# Reading a nanobody interface, mutation by mutation

The target is an HD/PDEase domain-containing protein from Eubacteriales, possibly a single domain of it, and the binder is a 119-residue nanobody. Every structure and binding outcome here comes from computer models of the pair, not from measurement.

Target: MYPTQEKAEALLAEARQQYDLVSQTHGRWDDHCRTAARCARAIAARCPGLDPDKAYVLGLLHDIGRRWGDGHLRHVYYGWQYMMQLGYDDAARICLTHSFQIQRMDAYIGRRDIPPQALNELEQALKAAVYDDYDRLIQLCDSIAGTDGPVDMAARMEDVRRRYGSYPQDKWDRNFELKGYFEHWAGAGLYQIVGAPRPL

Starting nanobody: QVQLVESGGGLVQAGGTLKLSCAASGSISSFNSMAWYRQAPGKQRELVASIYINGKIIYADSVKGRFTISKDNAENTLYLRMNSLKPEDTAVYYCKAQRLGSPGIDNYWGQGTQVTVSS

This is the structural model for those sequences.
């Protein structure tokens, strides 16, 4: 279950309004989501068996948990819970999995800013998740989505490594595996499909 | 304010069955989730099972296939049926309810009920 594009756009607009009431940074996470959505739609349109409209909606909603402010792991937890509350199970799984190309809690890069019991709950949910190609697609699109359009994947990962001091090698390699997986399926290079990468 | 009161704990031999209940002082239909957690002496509180407003259920690996979570909105009660009990299931079992609020998530906890599984 996932919402119509019209409903997803309304949810994103409402989440933006709520975010601005509580955020100190006022980050452009919604523009990032729109980039991820456009990339996901473009890739899905070239992959027989994927639904471009579904891919777009899932891309729009993957960071919806930022409705509750400037968090790290919190946005994963809140987005997952929020989408389940609304009955959008496909979007809820994407919120849960989009930062977990490696299906383990230690793959998360950032602060684990939720209580220990919520962390345990999230870890159990992650272990129980069964990834499909929409999980893989949104993970790829999230790794290249800038606020003004797609960016170079390696440059983005290097920027994360610089800011956080490390980047798990298995997660790094997995991002390139996902890129190759969808390029093979689509029959074209990633940046031929989604457009030339913009500067960071 | 919602109060949660657990009952149904006790002493049971390995292989036995217990059914825990969690009575809420108000309607449970508005919670985005309800869950059972447990805490053994000297260990951190851990998830046992959770049930979400959309009907999704998650079990910890250690109890999957042996325990069943359910709820009754009309009775405002959460249940945990525990089959094939093992000594490692010995713990205080807590009921939890969660509501999405602003700016965060509101959690409500019961006082716990003791489950002791003897060999």
């Amino acid at each position: 279950m996932y919402p119509t594009q019209e409903k997803a756009e309304a949810l994103l607009a409402e989440a933006r309004q709520q975010y601005d009431l509580v955020s100190q940074t006022h980050g452009r996470w919604d523009d990032h989501c729109r980039t991820a959505a456009r990339c996901a739609r473009a890739i899905a349109a070239r992959c027989p068996g994927l639904d471009p409209d579904k891919a777009y909606v899932l891309g729009l909603l993957h960071d919806i948990g930022r409705r509750w402010g400037d968090g790290h792991l919190r946005h994963v937890y809140y987005g997952w819970q929020y989408m389940m509350q609304l009955g959008y199970d496909d979007a809820a799984r994407i919120c849960l999995t989009h930062s977990f190309q490696i299906q383990r809690m230690d793959a998360y890069i950032g602060r684990r800013d939720i209580p220990p019991q919520a962390l345990n709950e999230l870890e159990q949910a992650l272990k129980a998740a069964v990834y499909d190609d929409y999980d893989r697609l949104i993970q790829l699109c999230d790794s290249i989505a800038g606020t003004d359009g797609p960016v170079d994947m390696a440059a983005r990962m290097e920027d994360v490594r610089r800011r956080y001091g490390s980047y798990p090698q298995d997660k790094w390699d997995r991002n390139f595996e996902l890129k190759g997986y969808f390029e093979h399926w689509a029959g074209a290079g990633l940046y031929q499909i989604v457009g030339a990468p913009r500067p960071l | 304010q919602v109060q949660l009161v657990e009952s149904g704990g006790g002493l049971v031999q390995a292989g036995g069955t217990l059914k825990l209940s969690c009575a809420a002082s108000g309607s449970i239909s508005s919670f985005n989730s309800m869950a059972w957690y447990r805490q053994a002496p000297g260990k951190q509180r851990e998830l046992v099972a959770s049930i979400y407003i959309n009907g999704k259920i998650i079990y910890a690996d250690s109890v999957k296939g042996r325990f069943t979570i359910s709820k009754d909105n009309a009775e405002n009660t959460l249940y945990l049926r525990m089959n094939s009990l093992k000594p490692e299931d010995t713990a205080v079992y807590y009921c939890k309810a969660q509501r999405l609020g602003s700016p965060g998530i509101d959690n409500y906890w019961g006082q716990g009920t003791q489950v002791t599984v003897s060999s």

Numbering runs sequentially along each chain rather than following an antibody scheme.

The nanobody sits across a largely helical surface. Its CDR3 loop meets target Trp68, Tyr77, Tyr78 and Tyr82, while CDR2 covers target Trp80, Met84 and Gln85. Framework residues Tyr37, Leu47 and Trp109 lie along the target helix running from Gln117 to Gln124, and binder Lys96 forms a salt bridge with its Glu121.

All mutations are in the nanobody. Each mutant is made from, and compared with, the current lead, meaning the best design so far.

## 1. p.Gln98Ile + p.Leu100Glu

In CDR3, Gln98 hydrogen-bonds to target Tyr77, and Leu100 nestles among target Trp68, Gln81, Tyr82 and Gln85. Predicted binding is much weaker, with no reliable docking arrangement. Isoleucine cannot make the side-chain hydrogen bond, and glutamate brings charge into an aromatic patch, so either could be responsible.

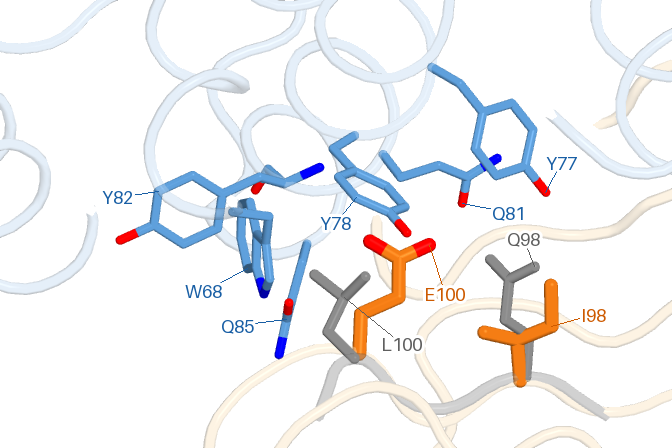
p.Gln98Ile + p.Leu100Glu overlaid on the earlier pose, with old side chains gray, new ones orange and target residues, including Trp68, Tyr77 and Tyr82, blue. Each close-up shows one of several predicted models, with close polar atoms joined by dashes; the text follows the consensus of the predictions, so the two can differ.

## 2. p.Ile53Phe + p.Gln98Phe

Ile53 in CDR2 rests against target Gln85, and Gln98 is the partner of target Tyr77. The calculation strongly disfavors the pair and cannot place the nanobody with confidence. Added bulk or the loss of a polar group may be the cause, but the two mutations cannot be separated.

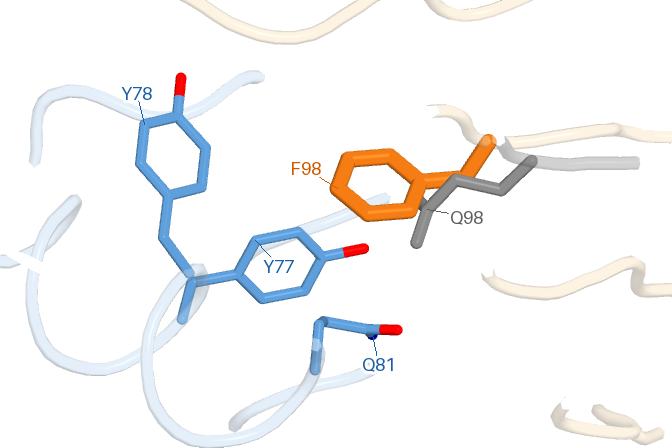
p.Gln98Phe beside target Tyr77, Tyr78 and Gln81.

## 3. p.Gly101Ala + p.Gly104Leu

In CDR3, the backbone of Gly101 hydrogen-bonds to target Trp68, and Gly104 grazes target Trp68 and Tyr78. This mutant is a far poorer predicted binder, and its placement is uncertain. New side chains might crowd or reshape the loop, though neither can be singled out.

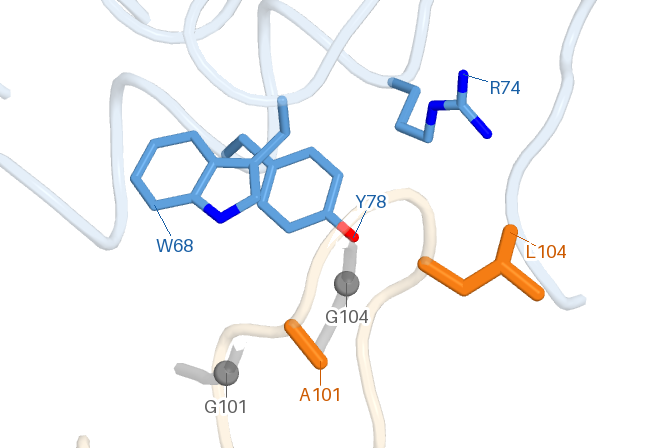
p.Gly101Ala + p.Gly104Leu with target Trp68, Arg74 and Tyr78.

## 4. p.Gly101Leu

Here only Gly101, the backbone partner of target Trp68, changes. Leucine is predicted to destabilize the complex severely. No dependable model emerges, so there are no contacts to explain why.

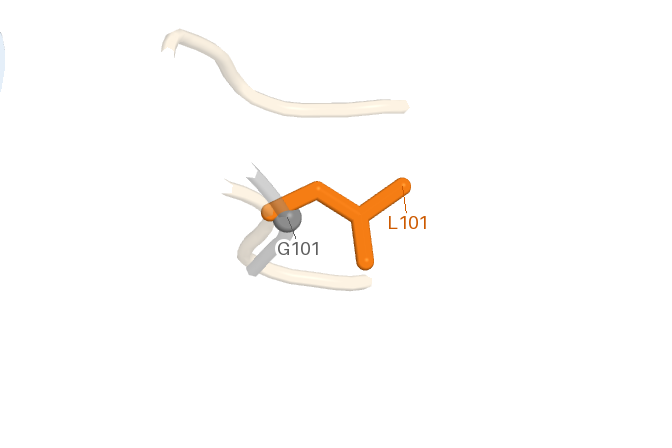
p.Gly101Leu, with no target residue near enough to draw.

## 5. p.Tyr59Ala

Tyr59 in CDR2 only brushes target Gln124. Predicted binding is essentially unchanged. Alanine keeps that faint contact, and binder Ile58 loses touch with target Trp80. The tyrosine ring apparently contributes little.

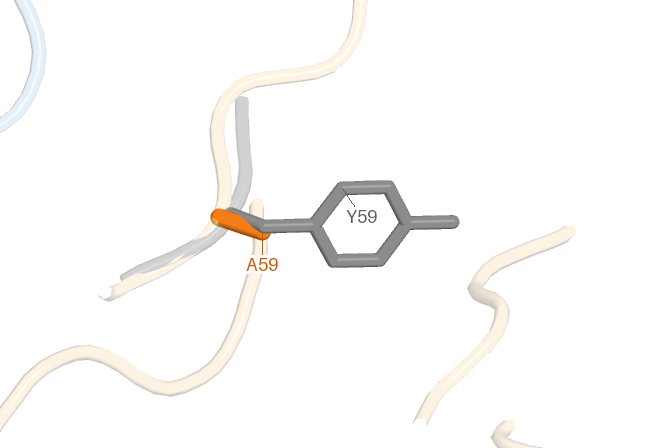
p.Tyr59Ala, with no target residue within drawing range.

## 6. p.Lys56Thr

Lys56 in CDR2 has no consistent contact with the target. With threonine, predicted binding is much stronger, and this mutant becomes the current lead. Thr56 just reaches target Met84, too little to explain so large a gain. Removing a long, charged side chain from the rim of the interface may help.

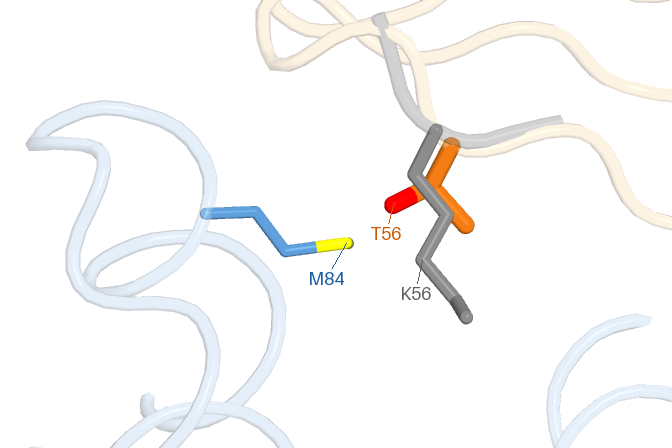
p.Lys56Thr next to target Met84.

## 7. p.Leu100Ile

In the current lead, Leu100 touches target Trp68, Tyr78, Tyr82 and Gln85. The calculation rates the mutant about equal, so leucine stays. Isoleucine keeps these contacts except Tyr78, and binder Gln98 gains a hydrogen bond to target Gln81. Either aliphatic shape seems to suit the aromatic patch.

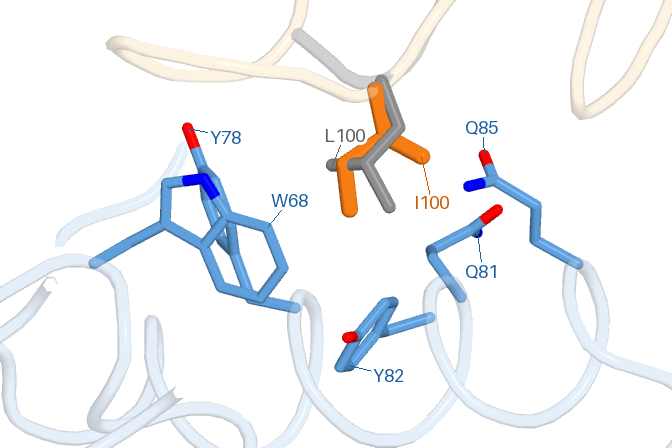
p.Leu100Ile among target Trp68, Tyr78, Gln81, Tyr82 and Gln85.

## 8. p.Ile58Leu

Ile58 in CDR2 lies against target Trp80, Gln124 and Ala125. The mutation is favored by the calculation and joins the current lead. Leucine keeps Gln124 and Ala125 but gives up Trp80, so added contact is not the explanation. Branching farther from the backbone may fit this helix face more comfortably.

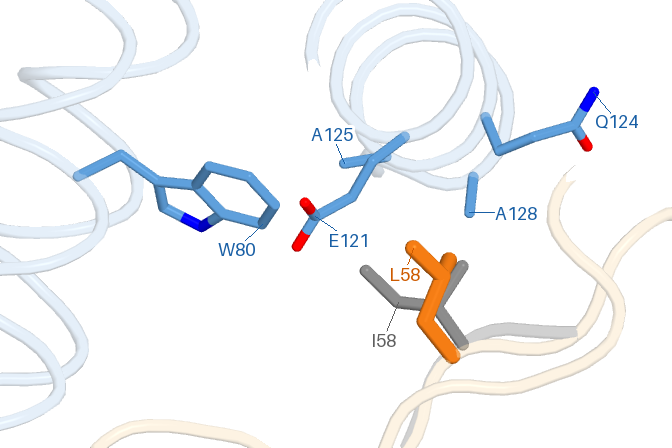
p.Ile58Leu with target Trp80, Gln124 and Ala125.

## 9. p.Asn107Thr

Asn107 in CDR3 skims target Gln117. Predicted binding holds level, and asparagine is retained. Threonine has no lasting target contact, which suggests that the original one matters little.

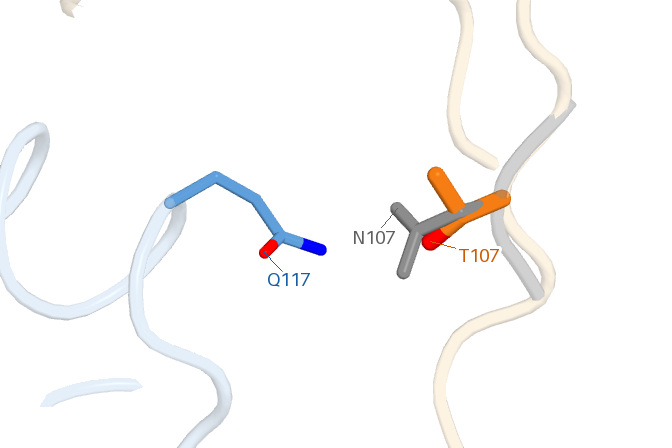
p.Asn107Thr near target Gln117.

## 10. p.Ser33Gly

Ser33 in CDR1 lightly touches target Gln81. The mutant is a comparable predicted binder and is not carried forward. Glycine makes no steady contact. Binder Thr56 settles against target Met84 and Ile105 against target Gln81, while Gln98 loses target Tyr77 and Leu100 loses target Gln81. These shifts may cancel.

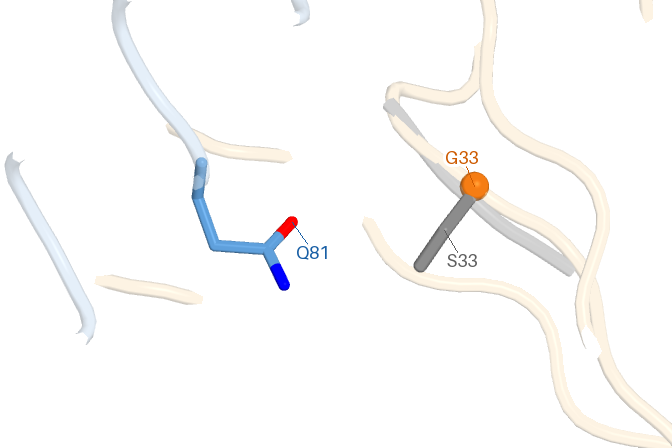
p.Ser33Gly beside target Gln81.

## 11. p.Asn54Lys + p.Gln98Lys

Asn54 in CDR2 contacts target Met84 and hydrogen-bonds to target Asp89, while Gln98 hydrogen-bonds to target Tyr77. Together the mutations are predicted to stabilize the complex, and both enter the current lead.

Lys54 lies along target Leu86 and Gly87. Lys98 keeps the Tyr77 bond, adds one to target Gln81 and forms a salt bridge with target Glu121. Binder Asn32 now bonds to target Gln85 and the backbone of Gln81, Thr56 leans on target Met84, and Leu100 withdraws from both glutamines. The new charge pairing is a plausible benefit, but neither lysine is tested alone.

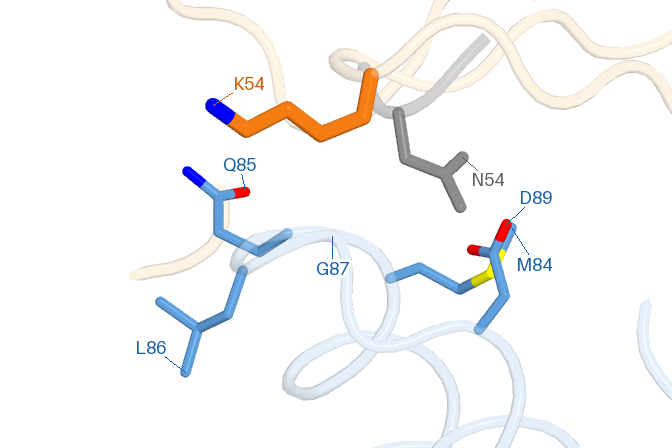
p.Asn54Lys with target Met84, Leu86, Gly87 and Asp89.

## 12. p.Ile53Tyr

Ile53 still rests against target Gln85. Tyrosine makes a much poorer predicted binder. It keeps that contact, and binder Leu100 regains Gln85, so the contacts do not explain the drop. Alongside the phenylalanine in mutant 2, this suggests that an aromatic ring fits badly here.

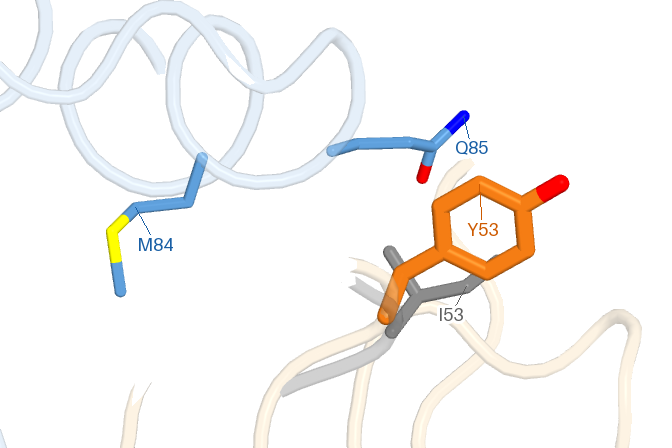
p.Ile53Tyr by target Met84 and Gln85.

## 13. p.Leu58Phe

Leu58 sits against target Gln124 and Ala125. Predicted binding is far weaker with phenylalanine. The ring touches the same residues, but binder Tyr37 loses its bond to the backbone of target Gln117, Leu47 leaves target Gln124, and Tyr52 leaves target Trp80. New hydrogen bonds from Tyr52 to target Gln81 and Thr56 to target Asp89 evidently do not compensate. The extra bulk probably nudges the nanobody out of position.

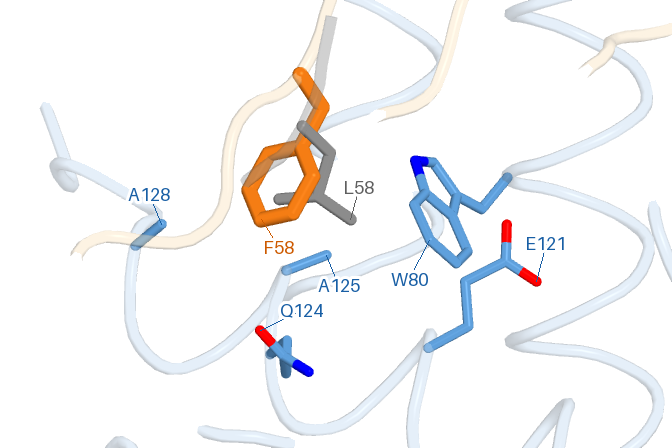
p.Leu58Phe with target Trp80, Gln124 and Ala125.

## 14. p.Ile53Val

Valine shortens Ile53, the neighbor of target Gln85, by one carbon. The calculation shows no clear preference, so isoleucine remains. Valine still reaches Gln85, as Leu100 now does, while binder Asn32 loses its bond to it. A compact branched side chain seems sufficient.

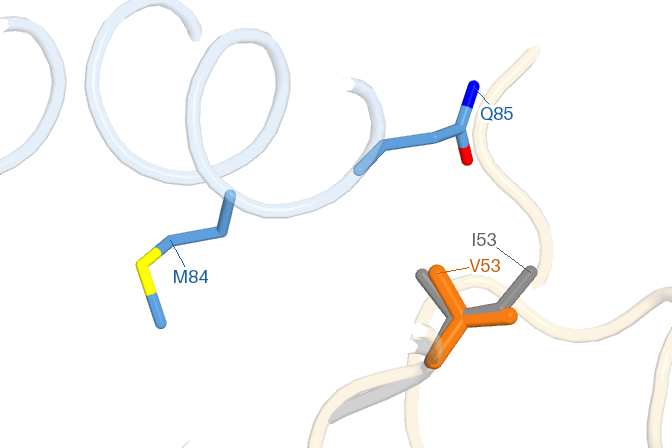
p.Ile53Val by target Met84 and Gln85.

## 15. p.Gly101Ile + p.Ser102Leu

Gly101 bonds through its backbone to target Trp68, and Ser102 grazes target Gln18 and Trp68. The pair is disfavored by the calculation. Ile101 preserves the bond and Leu102 presses against Gln18 and Trp68, but binder Ile105 loses a backbone hydrogen bond to target Tyr78. The loop may be slightly displaced, by either mutation.

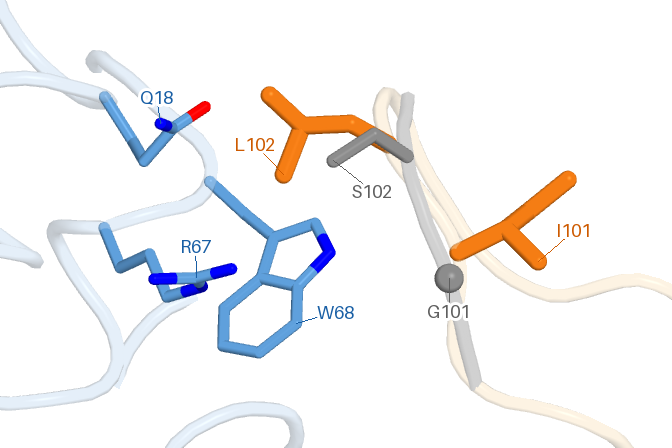
p.Gly101Ile + p.Ser102Leu with target Gln18, Arg67 and Trp68.

## 16. p.Ser30Thr

Ser30 in CDR1 makes glancing contact with target Gln85. Predicted binding is much the same, and serine stays. Threonine has no persistent partner, consistent with a peripheral position.

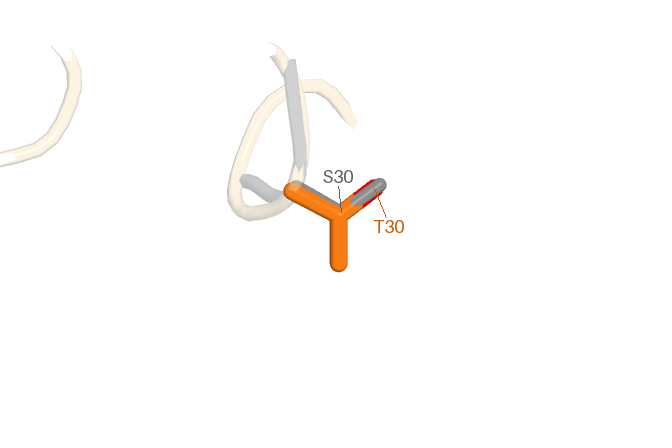
p.Ser30Thr, with no target residue close enough to show.

## 17. p.Gly101Gln

Glutamine replaces Gly101, whose backbone holds target Trp68. The predicted stability of the complex hardly moves, and the current lead stands. The bond survives, and binder Pro103 gains a backbone hydrogen bond to target Arg74. Glycine is therefore not indispensable. A polar side chain may be easier to accommodate than a hydrophobic one, although leucine was tested in an earlier design, and alanine and isoleucine only in pairs.

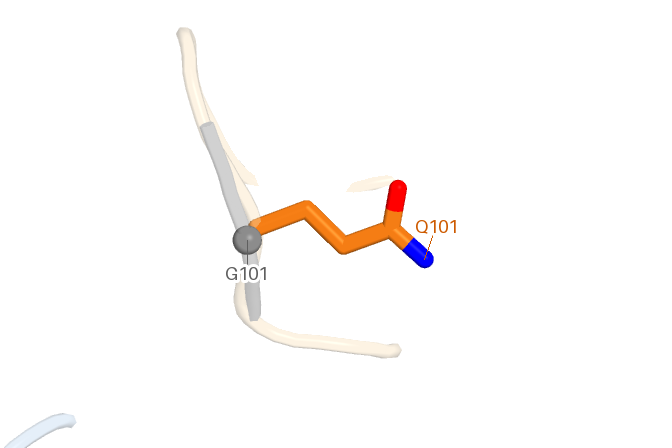
p.Gly101Gln, with no target residue near enough to appear.

## 18. p.Tyr52Met

Tyr52 in CDR2 lies against target Trp80 and Met84 and hydrogen-bonds to target Glu121. Methionine is predicted to destabilize the complex greatly, leaving no trustworthy docked model. It lacks both the flat ring and the hydroxyl, which probably let tyrosine engage two target helices at once.

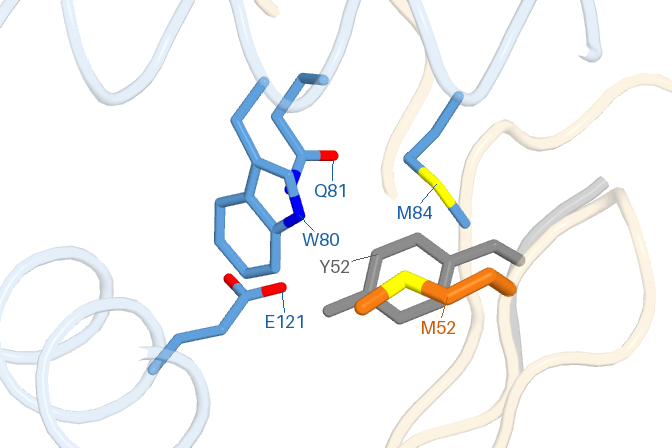
p.Tyr52Met with target Trp80, Gln81, Met84 and Glu121.

## The final design

The best design is mutant 11, carrying p.Asn54Lys + p.Lys56Thr + p.Ile58Leu + p.Gln98Lys. Its predicted binding is far stronger than that of the start, and its interface is modeled with confidence.

Final nanobody: QVQLVESGGGLVQAGGTLKLSCAASGSISSFNSMAWYRQAPGKQRELVASIYIKGTILYADSVKGRFTISKDNAENTLYLRMNSLKPEDTAVYYCKAKRLGSPGIDNYWGQGTQVTVSS

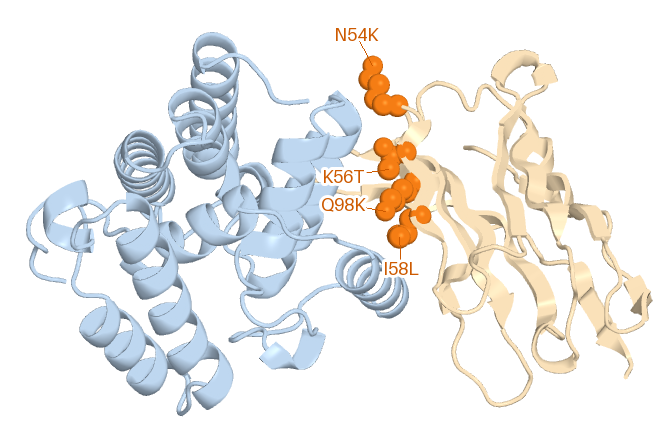
The whole final complex, with the target pale blue, the nanobody pale orange and the mutated side chains as orange spheres.

## What this target wants

In CDR2, the predictions favor tyrosine at 52, spanning target Trp80, Met84 and Glu121. They favor isoleucine or valine at 53 against target Gln85, threonine over lysine at 56, and leucine at 58 against target Gln124 and Ala125. Lysine at 54 is favored together with lysine at 98, which reaches target Tyr77, Gln81 and Glu121.

Elsewhere in CDR3, the target's aromatic patch accepts leucine or isoleucine at 100, with glycine or glutamine at 101 keeping the backbone bond to Trp68. Binder Asn32, Tyr37, Leu47, Ile105 and Trp109 also carry the modeled interface, though none is mutated here. Positions 30, 33, 59 and 107 tolerate the changes tried.

The predictions argue against aromatic rings at 53 and 58, methionine at 52 and leucine at 101. On the weaker evidence of paired mutations, they also discourage hydrophobic residues at 98, glutamate at 100 and leucine at 102 or 104.